Editing a minibinder against a nuclear transport factor 2 family protein

A tryptophan on a beta strand, joined by tyrosines from a loop and a helix, gives this binding site its aromatic character. The target is a nuclear transport factor 2 family protein from Flavobacteriales, and the binder is a helical miniprotein of 66 residues. All structures here are computed, and each verdict comes from a prediction of the interface, with no affinity measured.

Target sequence: MKKLFILFFLTAFIACQSPAPDAVSEENQAKFEQQIESFRTFAKGFNAEDMDLTMSVVSESVQWSPPYYNGGELLNYEDFQSAVQGYFDNFDNIFFSEGEGPNMNPDADPNANSAYWSGSLYSSATPSSEPNGLRVYGVWKWKHTETGAEGGNKWYGLINFGDDGKITGFSDWMDVNGMSVQIENFVNNN

Starting binder: SLSPGFARYAVLLFFLEAIAKSKSERGKMSEETEEEFEELLEELKEAETDEERREILQKMQEAVNR

A model of the two together, with the target as the first chain:
């Protein structure tokens, strides 16, 4: 009777305890860092023009929302791979410069960039530090192979990952026409 | 070399060509649509105004999404 009562009391006390909001567990921090490293692998693949390296972090089930508006159609792995090949065929020296714009944390780190973001504070009702999507900000720099034009795209990527750590969702944003204007301006002035 | 008037659309065209190639290789584009896309690409090369180029590119995008 007394031992069962004590066990019941302990169980009830534990069940009433709320977890601290916004605590970043070691598991969630490691998952976030793994997602960053998966994107950095992808970007290294672009820099090396290495299809195997680039696609090594991309799921065959990936859904791609391209940076031009296409009526909201999601594209697949083969479409994504074809676009990656097109980038390799038409551009050289492709490099991802991490972060763009103001330092969003200057008091903590005067050299901080704001390249990688995670956690969930969506329109959903429950904020979470769980890394259920990676947000990537930066500049893709390039040289256009045919013309020699050098330029850059301010770029944003919303990236989802599967349980195996591979990219399952890729939605990217850039000024597609602005990229072409940089090429056009070079051609017009040379 | 890339002409000045054509350069304005180089990146959009690159995306459309990449997706058309992918769909064609997977049998996801009818022969009629493939022929239409190829004709539109030739018309784009011959276009003399930006208005013509934009209209052709819109049709090419519609063909790829078909």
């Amino acid at each position: 009777m007394k031992k069962l009562f004590i066990l019941f009391f302990l169980t009830a006390f534990i069940a009433c305890q709320s977890p601290a909001p916004d605590a970043v567990s070691e598991e969630n921090q490691a998952k976030f860092e793994q997602q960053i490293e998966s994107f950095r692998t992808f970007a290294k693949g672009f820099n090396a023009e290495d299809m195997d390296l680039t696609m090594s972090v991309v799921s065959e089930s990936v859904q791609w929302s391209p940076p031009y508006y296409n009526g909201g159609e999601l594209l697949n792995y083969e479409d994504f791979q074809s676009a990656v090949q097109g980038y390799f065929d038409n551009f050289d020296n492709i490099f991802f410069s991490e972060g763009e714009g103001p330092n969003m944390n200057p008091d903590a780190d005067p050299n901080a960039n704001s390249a990688y973001w995670s956690g969930s504070l969506y329109s959903s009702a429950t904020p979470s530090s769980e890394p259920n999507g990676l947000r990537v900000y930066g500049v893709w720099k390039w040289k256009h192979t045919e013309t020699g034009a050098e330029g850059g795209n301010k770029w944003y990527g919303l990236i989802n990952f599967g349980d195996d750590g591979k990219i399952t969702g890729f939605s990217d944003w850039m000024d597609v026409n602005g990229m072409s204007v940089q090429i056009e301006n070079f051609v017009n002035n040379n | 070399s890339l002409s000045p008037g054509f350069a304005r659309y180089a990146v959009l065209l690159f995306f459309l060509e990449a997706i058309a190639k992918s769909k064609s290789e997977r049998g996801k584009m009818s022969e009629e649509t493939e022929e239409e896309f190829e004709e539109l690409l030739e018309e784009l090369k011959e276009a003399e105004t930006d208005e013509e180029r934009r209209e052709i590119l819109q049709k090419m995008q519609e063909a790829v999404n078909r």

The binder's first helix lies across the site, passing the target's tryptophan, Trp64, while its third helix approaches the target loop around Asn70. Each round makes one edit to the binder and compares it with the baseline, the best design so far.

Round 1. Q: What happens when arginine 8, in the first helix, is changed to tyrosine? A: The design is expected to be a much weaker binder. Arg8 forms a salt bridge with target Glu184 and rests against it. Tyrosine keeps the contacts with target Ser180 and Val181 but leaves Glu184, and binder Pro4 parts from target Val187. Losing the charge pair probably outweighs new hydrogen bonds from binder Gln61 and Asn65 to target Asn70.

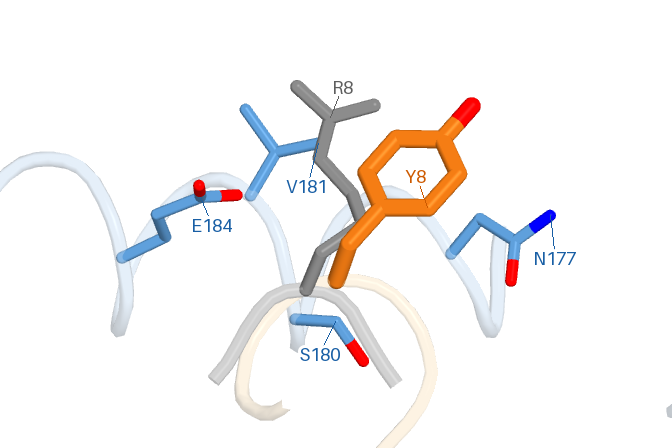
Arginine 8 to tyrosine near target Ser180, Val181 and Glu184, with the old side chain gray, the new one orange and target residues blue. Here and below, any dashes link polar atoms that lie close in one sampled model; the discussion ignores those that don't recur across predictions.

Round 2. Q: How does valine 11 to threonine, one turn along, compare? A: It underperforms badly in silico. Val11 nestles against target Val176, Met179 and Ser180. Threonine trades the close fit with Ser180 for an extra hydrogen bond to it, while binder Pro4 and Arg8 lose touch with target Val187 and Val181. The two side chains are similar in shape, so the likely problem is a hydroxyl in largely hydrophobic surroundings.

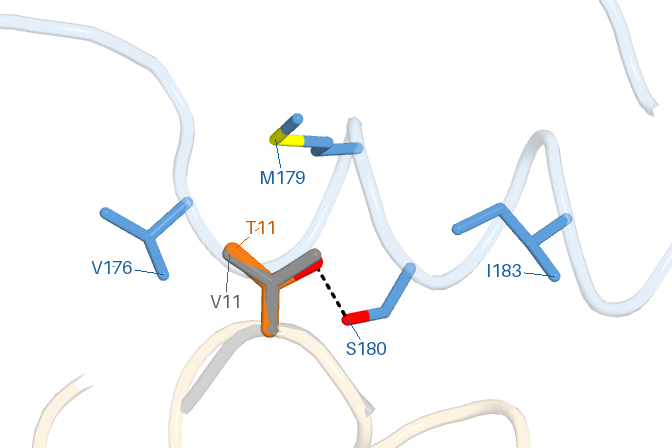
Valine 11 to threonine, with target Val176, Met179, Ser180 and Ile183.

Round 3. Q: What comes of phenylalanine 14 to serine, in the same helix? A: The result is a poorer predicted binder. The ring covers Gly86 and Tyr87 on a target helix. Serine gives that up for a hydrogen bond to target Asn90, and binder Arg8 slips off target Val181. A small polar group seems a poor exchange for the buried surface.

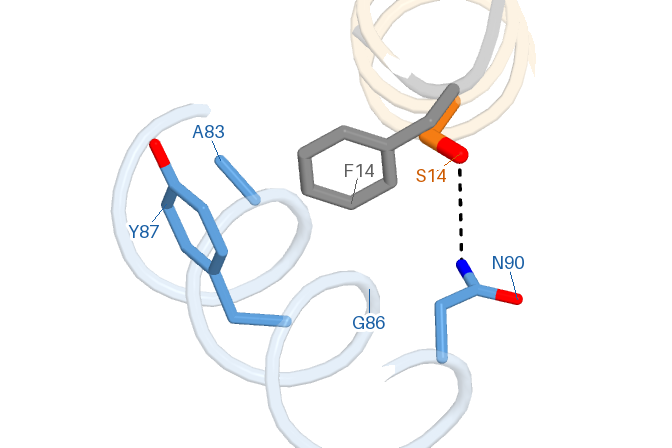
Phenylalanine 14 to serine, with target Gly86, Tyr87 and Asn90.

Round 4. Q: What about serine 1 to phenylalanine, at the tip of the binder's opening loop? A: The prediction is essentially unchanged, and the baseline stays. Both residues only graze target Glu146. A large ring presumably adds little where it has no surface to settle on.

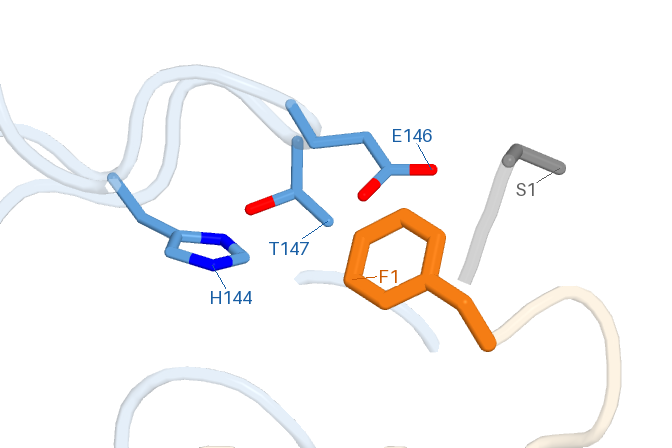
Serine 1 to phenylalanine near target His144, Glu146 and Thr147, with the old binder superimposed on the new pose.

Round 5. Q: How does lysine 23 to arginine, late in the first helix, fare? A: It performs about as well as the baseline in silico and is not kept. Lysine only brushes target Asp79, whereas arginine forms a salt bridge with it. Binder Gln61 and Asn65 also gain hydrogen bonds to target Asn70, while binder Leu2 leaves target Thr147. Binder Arg26 already pairs with Asp79, which may limit the value of another positive charge.

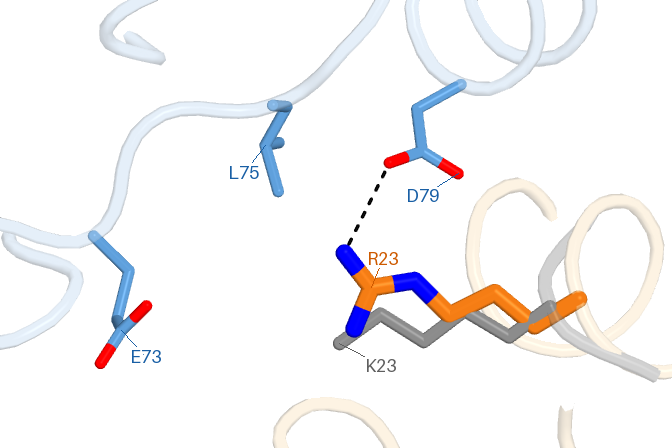
Lysine 23 to arginine, with target Glu73, Leu75 and Asp79.

Round 6. Q: What does asparagine 65 to glutamine do in the third helix? A: It gives a better predicted binder and becomes the baseline. Asn65 hardly reaches target Asn70 and Glu73. Gln65 lies against Asn70 and hydrogen bonds to its backbone. Glutamine carries the same amide on a chain one carbon longer, apparently enough to close the gap.

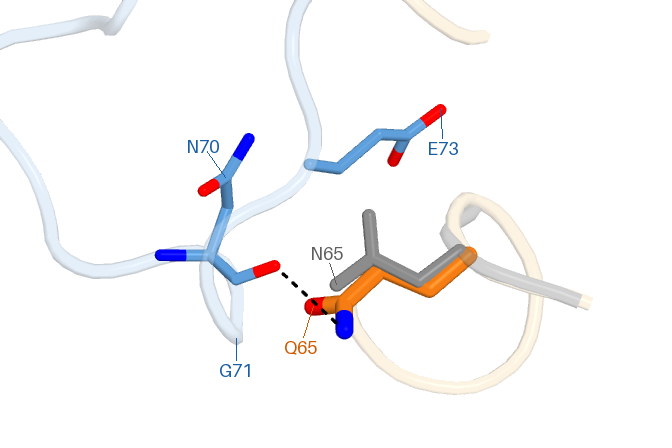
Asparagine 65 to glutamine, with target Asn70, Gly71 and Glu73.

Round 7. Q: How does phenylalanine 14 to methionine turn out? A: It outperforms the baseline in silico and is carried forward with Gln65. In the baseline, Phe14 touches target Gly86, Tyr87 and Phe91. Methionine keeps these and adds Asn90. Taken with the serine result, this suggests that the position needs nonpolar bulk, and that a flexible chain follows the surface better than a rigid ring.

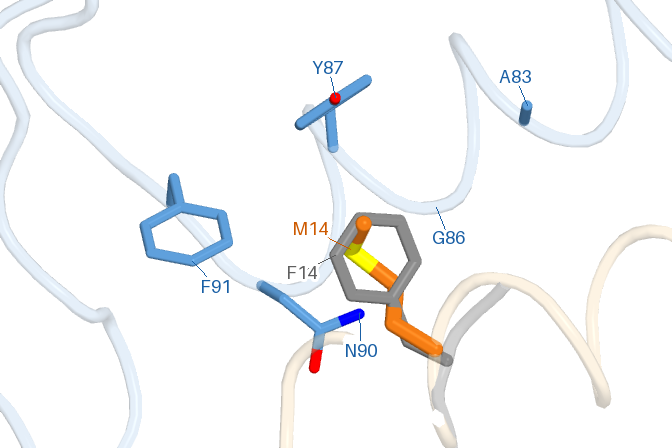
Phenylalanine 14 to methionine, with target Gly86, Tyr87, Asn90 and Phe91.

Round 8. Q: What is the effect of threonine 33 to aspartate, in the second helix? A: Predicted binding stays about level, so Thr33 remains. Neither residue makes lasting contact with the target, and the new negative charge is probably too remote to matter.

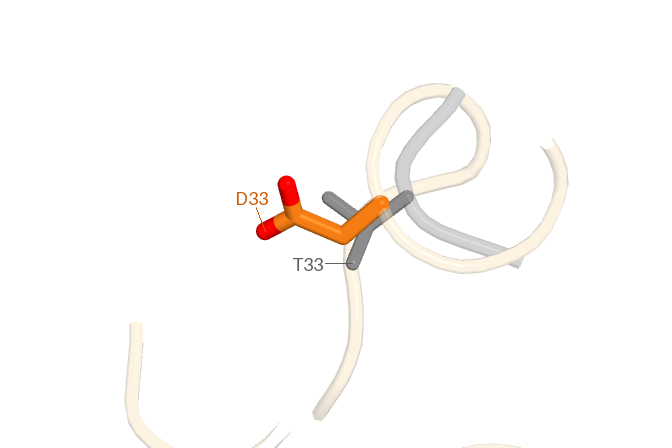
Threonine 33 to aspartate, with no target residue near enough to draw.

Round 9. Q: What follows from arginine 26 to lysine, in the first helix? A: This variant is a far poorer predicted binder. Arg26 leans on target Glu78 and forms a salt bridge with target Asp79. With lysine, the complex cannot be modelled reliably, so its contacts are unknown. The charge is preserved, which suggests that arginine's reach or its broad, hydrogen-bonding guanidinium group matters.

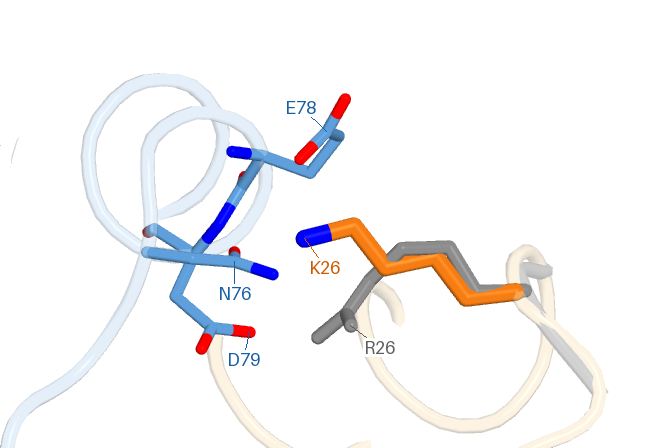
Arginine 26 to lysine near target Asn76, Glu78 and Asp79, with the variant superimposed on the earlier design's pose.

Round 10. Q: Where does leucine 2 to isoleucine, in the opening loop, lead? A: The design is expected to be a stronger binder, and Ile2 joins Met14 and Gln65 in the baseline. Both residues rest on target Thr147, but the backbone hydrogen bond from position 2 to target Glu146 disappears. The backbone of binder Ala10 gains one to target Ser180, while binder Phe15 leaves target Ala83. The helix may settle differently, though these contacts do not clearly explain the gain.

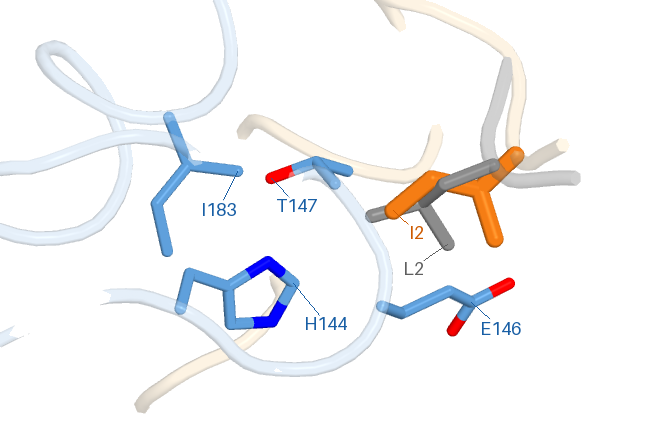
Leucine 2 to isoleucine, with target His144, Glu146, Thr147 and Ile183.

Round 11. Q: How does the first helix take leucine 12 to asparagine? A: The edit underperforms in silico. Leu12 sits against the ring of target Tyr68, whereas asparagine hydrogen bonds to target Asn177 instead. Binder Ala10 loses its bond to target Ser180, binder Ile19 leaves target Leu75, and a baseline salt bridge between binder Lys23 and target Glu73 breaks. The nonpolar contact may help seat the whole helix.

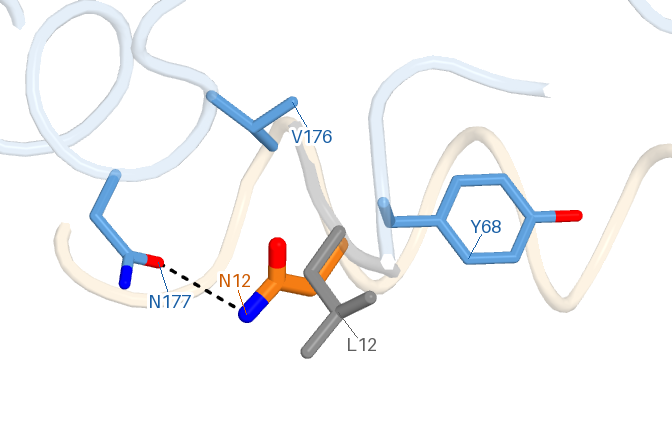
Leucine 12 to asparagine, with target Tyr68, Val176 and Asn177.

Round 12. Q: What about alanine 7 to leucine, early in that helix? A: The two designs are about even in silico, and alanine stays. Ala7 touches target Ile183 and Glu184, and leucine extends to Val187 as well, while binder Pro4 loses that same valine. Binder Ile2 shifts from target Thr147 to Glu146, and binder Phe15 regains target Ala83. The extra bulk seems mostly to redistribute contacts.

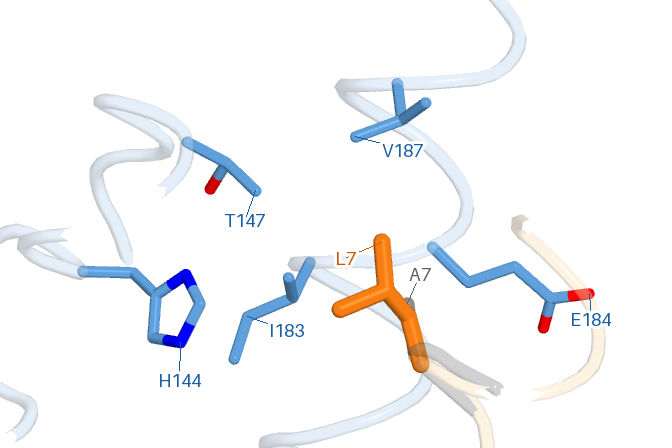
Alanine 7 to leucine, with target Thr147, Ile183, Glu184 and Val187.

Round 13. Q: What happens with phenylalanine 15 to asparagine, midway along the first helix? A: A much weaker binder is expected. Phe15 fills a pocket lined by target Trp64, Pro67, Tyr68, Tyr87, Met174 and Val176. The asparagine variant yields no dependable model of the complex. A short polar amide is probably unable to replace a ring among these aromatic and hydrophobic side chains.

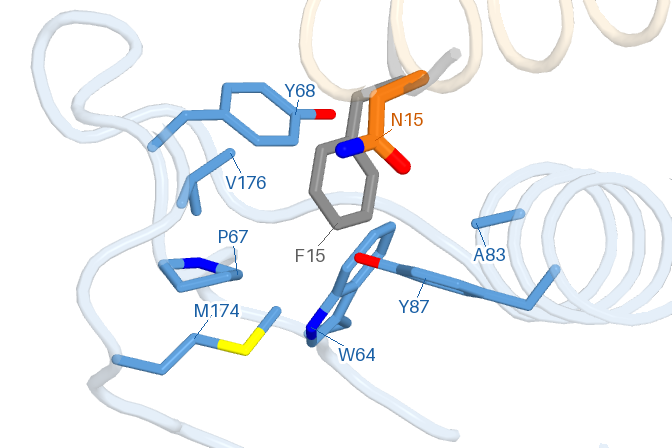
Phenylalanine 15 to asparagine, with target Trp64, Pro67, Tyr68, Tyr87, Met174 and Val176.

Round 14. Q: How does serine 1 to isoleucine compare? A: It makes no real difference to predicted binding and is set aside. Serine skims target Glu146, and isoleucine skims both Glu146 and Thr147, while binder Phe15 picks up target Ala83. As with phenylalanine, the chain end seems too loosely engaged for its side chain to count.

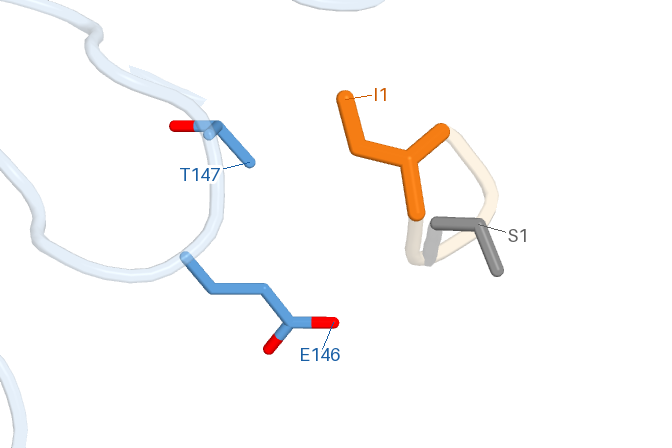
Serine 1 to isoleucine, with target Glu146 and Thr147.

Round 15. Q: What does tyrosine 9 to glutamine do in the first helix? A: The variant roughly matches the baseline in silico, and Tyr9 is retained. Either side chain makes only glancing contact with target Ser180. Although it neighbours binder Arg8, this position appears to lie at the margin of the interface.

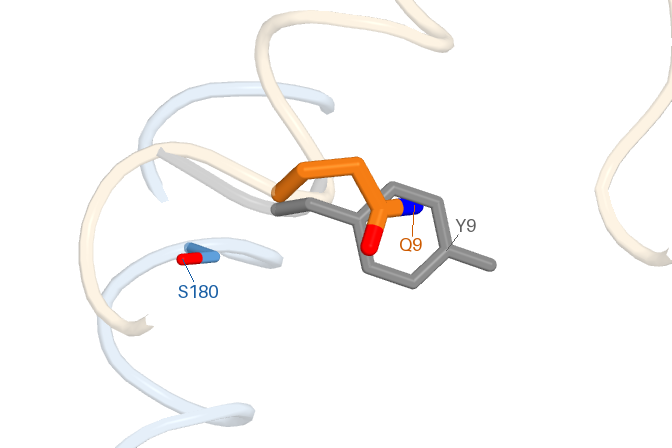
Tyrosine 9 to glutamine, with target Ser180.

Round 16. Q: How does serine 22 to glutamine, further along that helix, fare? A: It underperforms by a wide margin in silico. Ser22 sits close against target Asp79, hydrogen bonding to its side chain and backbone. Glutamine loses these bonds and rests on target Glu78. Binder Ala18 also loses its backbone bond to target Ser82, and binder Val11 and Phe15 draw away from target Ser180 and Met174, respectively. The longer side chain may pry the helix away.

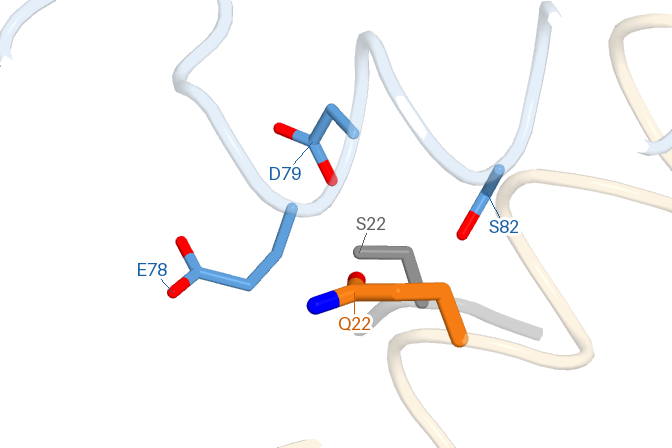
Serine 22 to glutamine, with target Glu78, Asp79 and Ser82.

Round 17. Q: What comes of phenylalanine 15 to serine? A: The outcome is a far poorer predicted binder. As with asparagine, no trustworthy binding position emerges. Serine is smaller still and would presumably leave the pocket around target Trp64 largely empty.

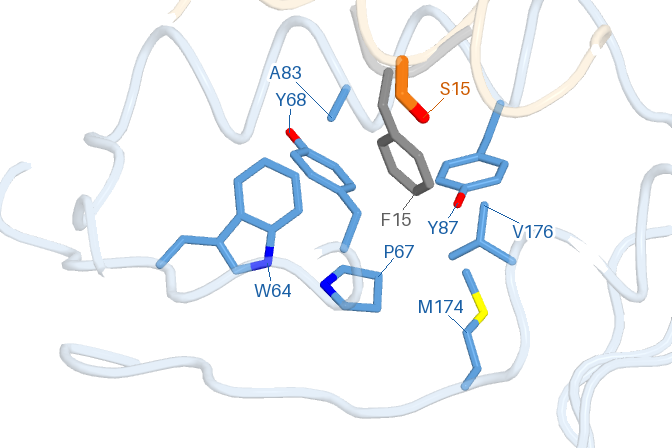
Phenylalanine 15 to serine, with target Trp64, Tyr68, Tyr87 and Met174.

Round 18. Q: And phenylalanine 15 to leucine? A: It is expected to be a weaker binder, though the drop is smaller than with asparagine or serine. Leucine still meets target Tyr68 and Tyr87 but misses Trp64, Pro67, Met174 and Val176. Binder Leu16 and Ile19 pick up target Tyr68 and Trp64, respectively, without making up the difference. Hydrophobic character seems to preserve the docking, while filling the pocket appears to take the larger ring.

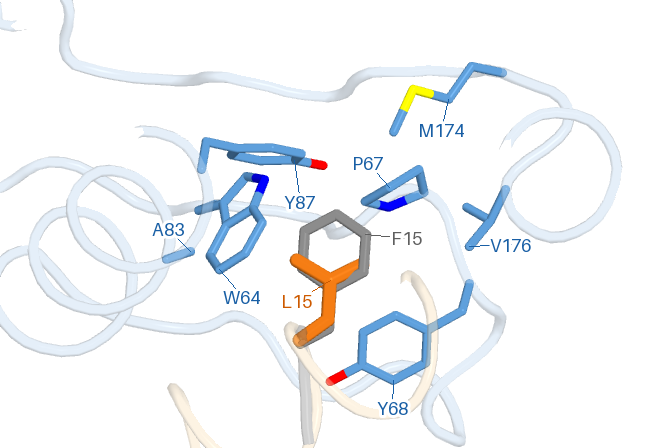
Phenylalanine 15 to leucine, with target Trp64, Pro67, Tyr68, Tyr87, Met174 and Val176.

The best design is the baseline set in round 10, which combines asparagine 65 to glutamine, phenylalanine 14 to methionine and leucine 2 to isoleucine. It is a far better predicted binder than the starting design, and its interface is modelled with confidence.

Final binder: SISPGFARYAVLLMFLEAIAKSKSERGKMSEETEEEFEELLEELKEAETDEERREILQKMQEAVQR

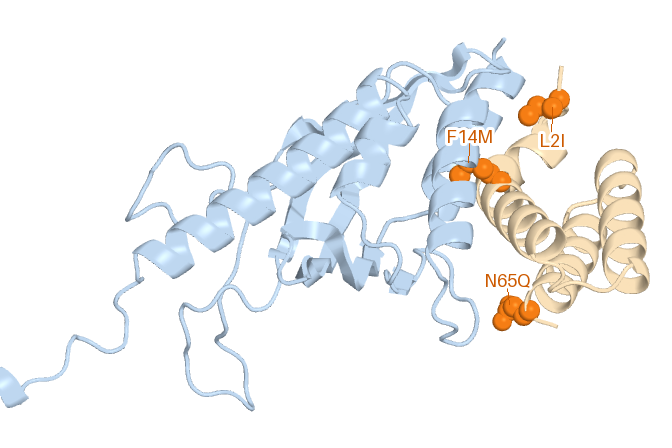
The whole final complex, with the target pale blue, the binder pale orange and the side chains that differ from the start as orange spheres.

What does this target want from a binder? The predictions favor a helix with a nonpolar centre: phenylalanine at binder position 15 in the target's Trp64 pocket, valine at 11 against target Val176 and Met179, leucine at 12 on target Tyr68, and methionine at 14 along target Gly86, Tyr87, Asn90 and Phe91. On either side, they favor arginines at binder positions 8 and 26, paired with target Glu184 and Asp79, and a small serine at 22 bonded to Asp79. At the edges, they prefer glutamine at 65 to reach the backbone of target Asn70, and isoleucine at 2 beside target Thr147.

The predictions argue against polar side chains in that centre, even when they add a hydrogen bond. They also disfavor a smaller residue at binder position 15, a longer one at 22, and replacing either arginine, even with lysine at 26. Binder positions 1, 7, 9, 23 and 33 accept the edits tried with little predicted gain or loss.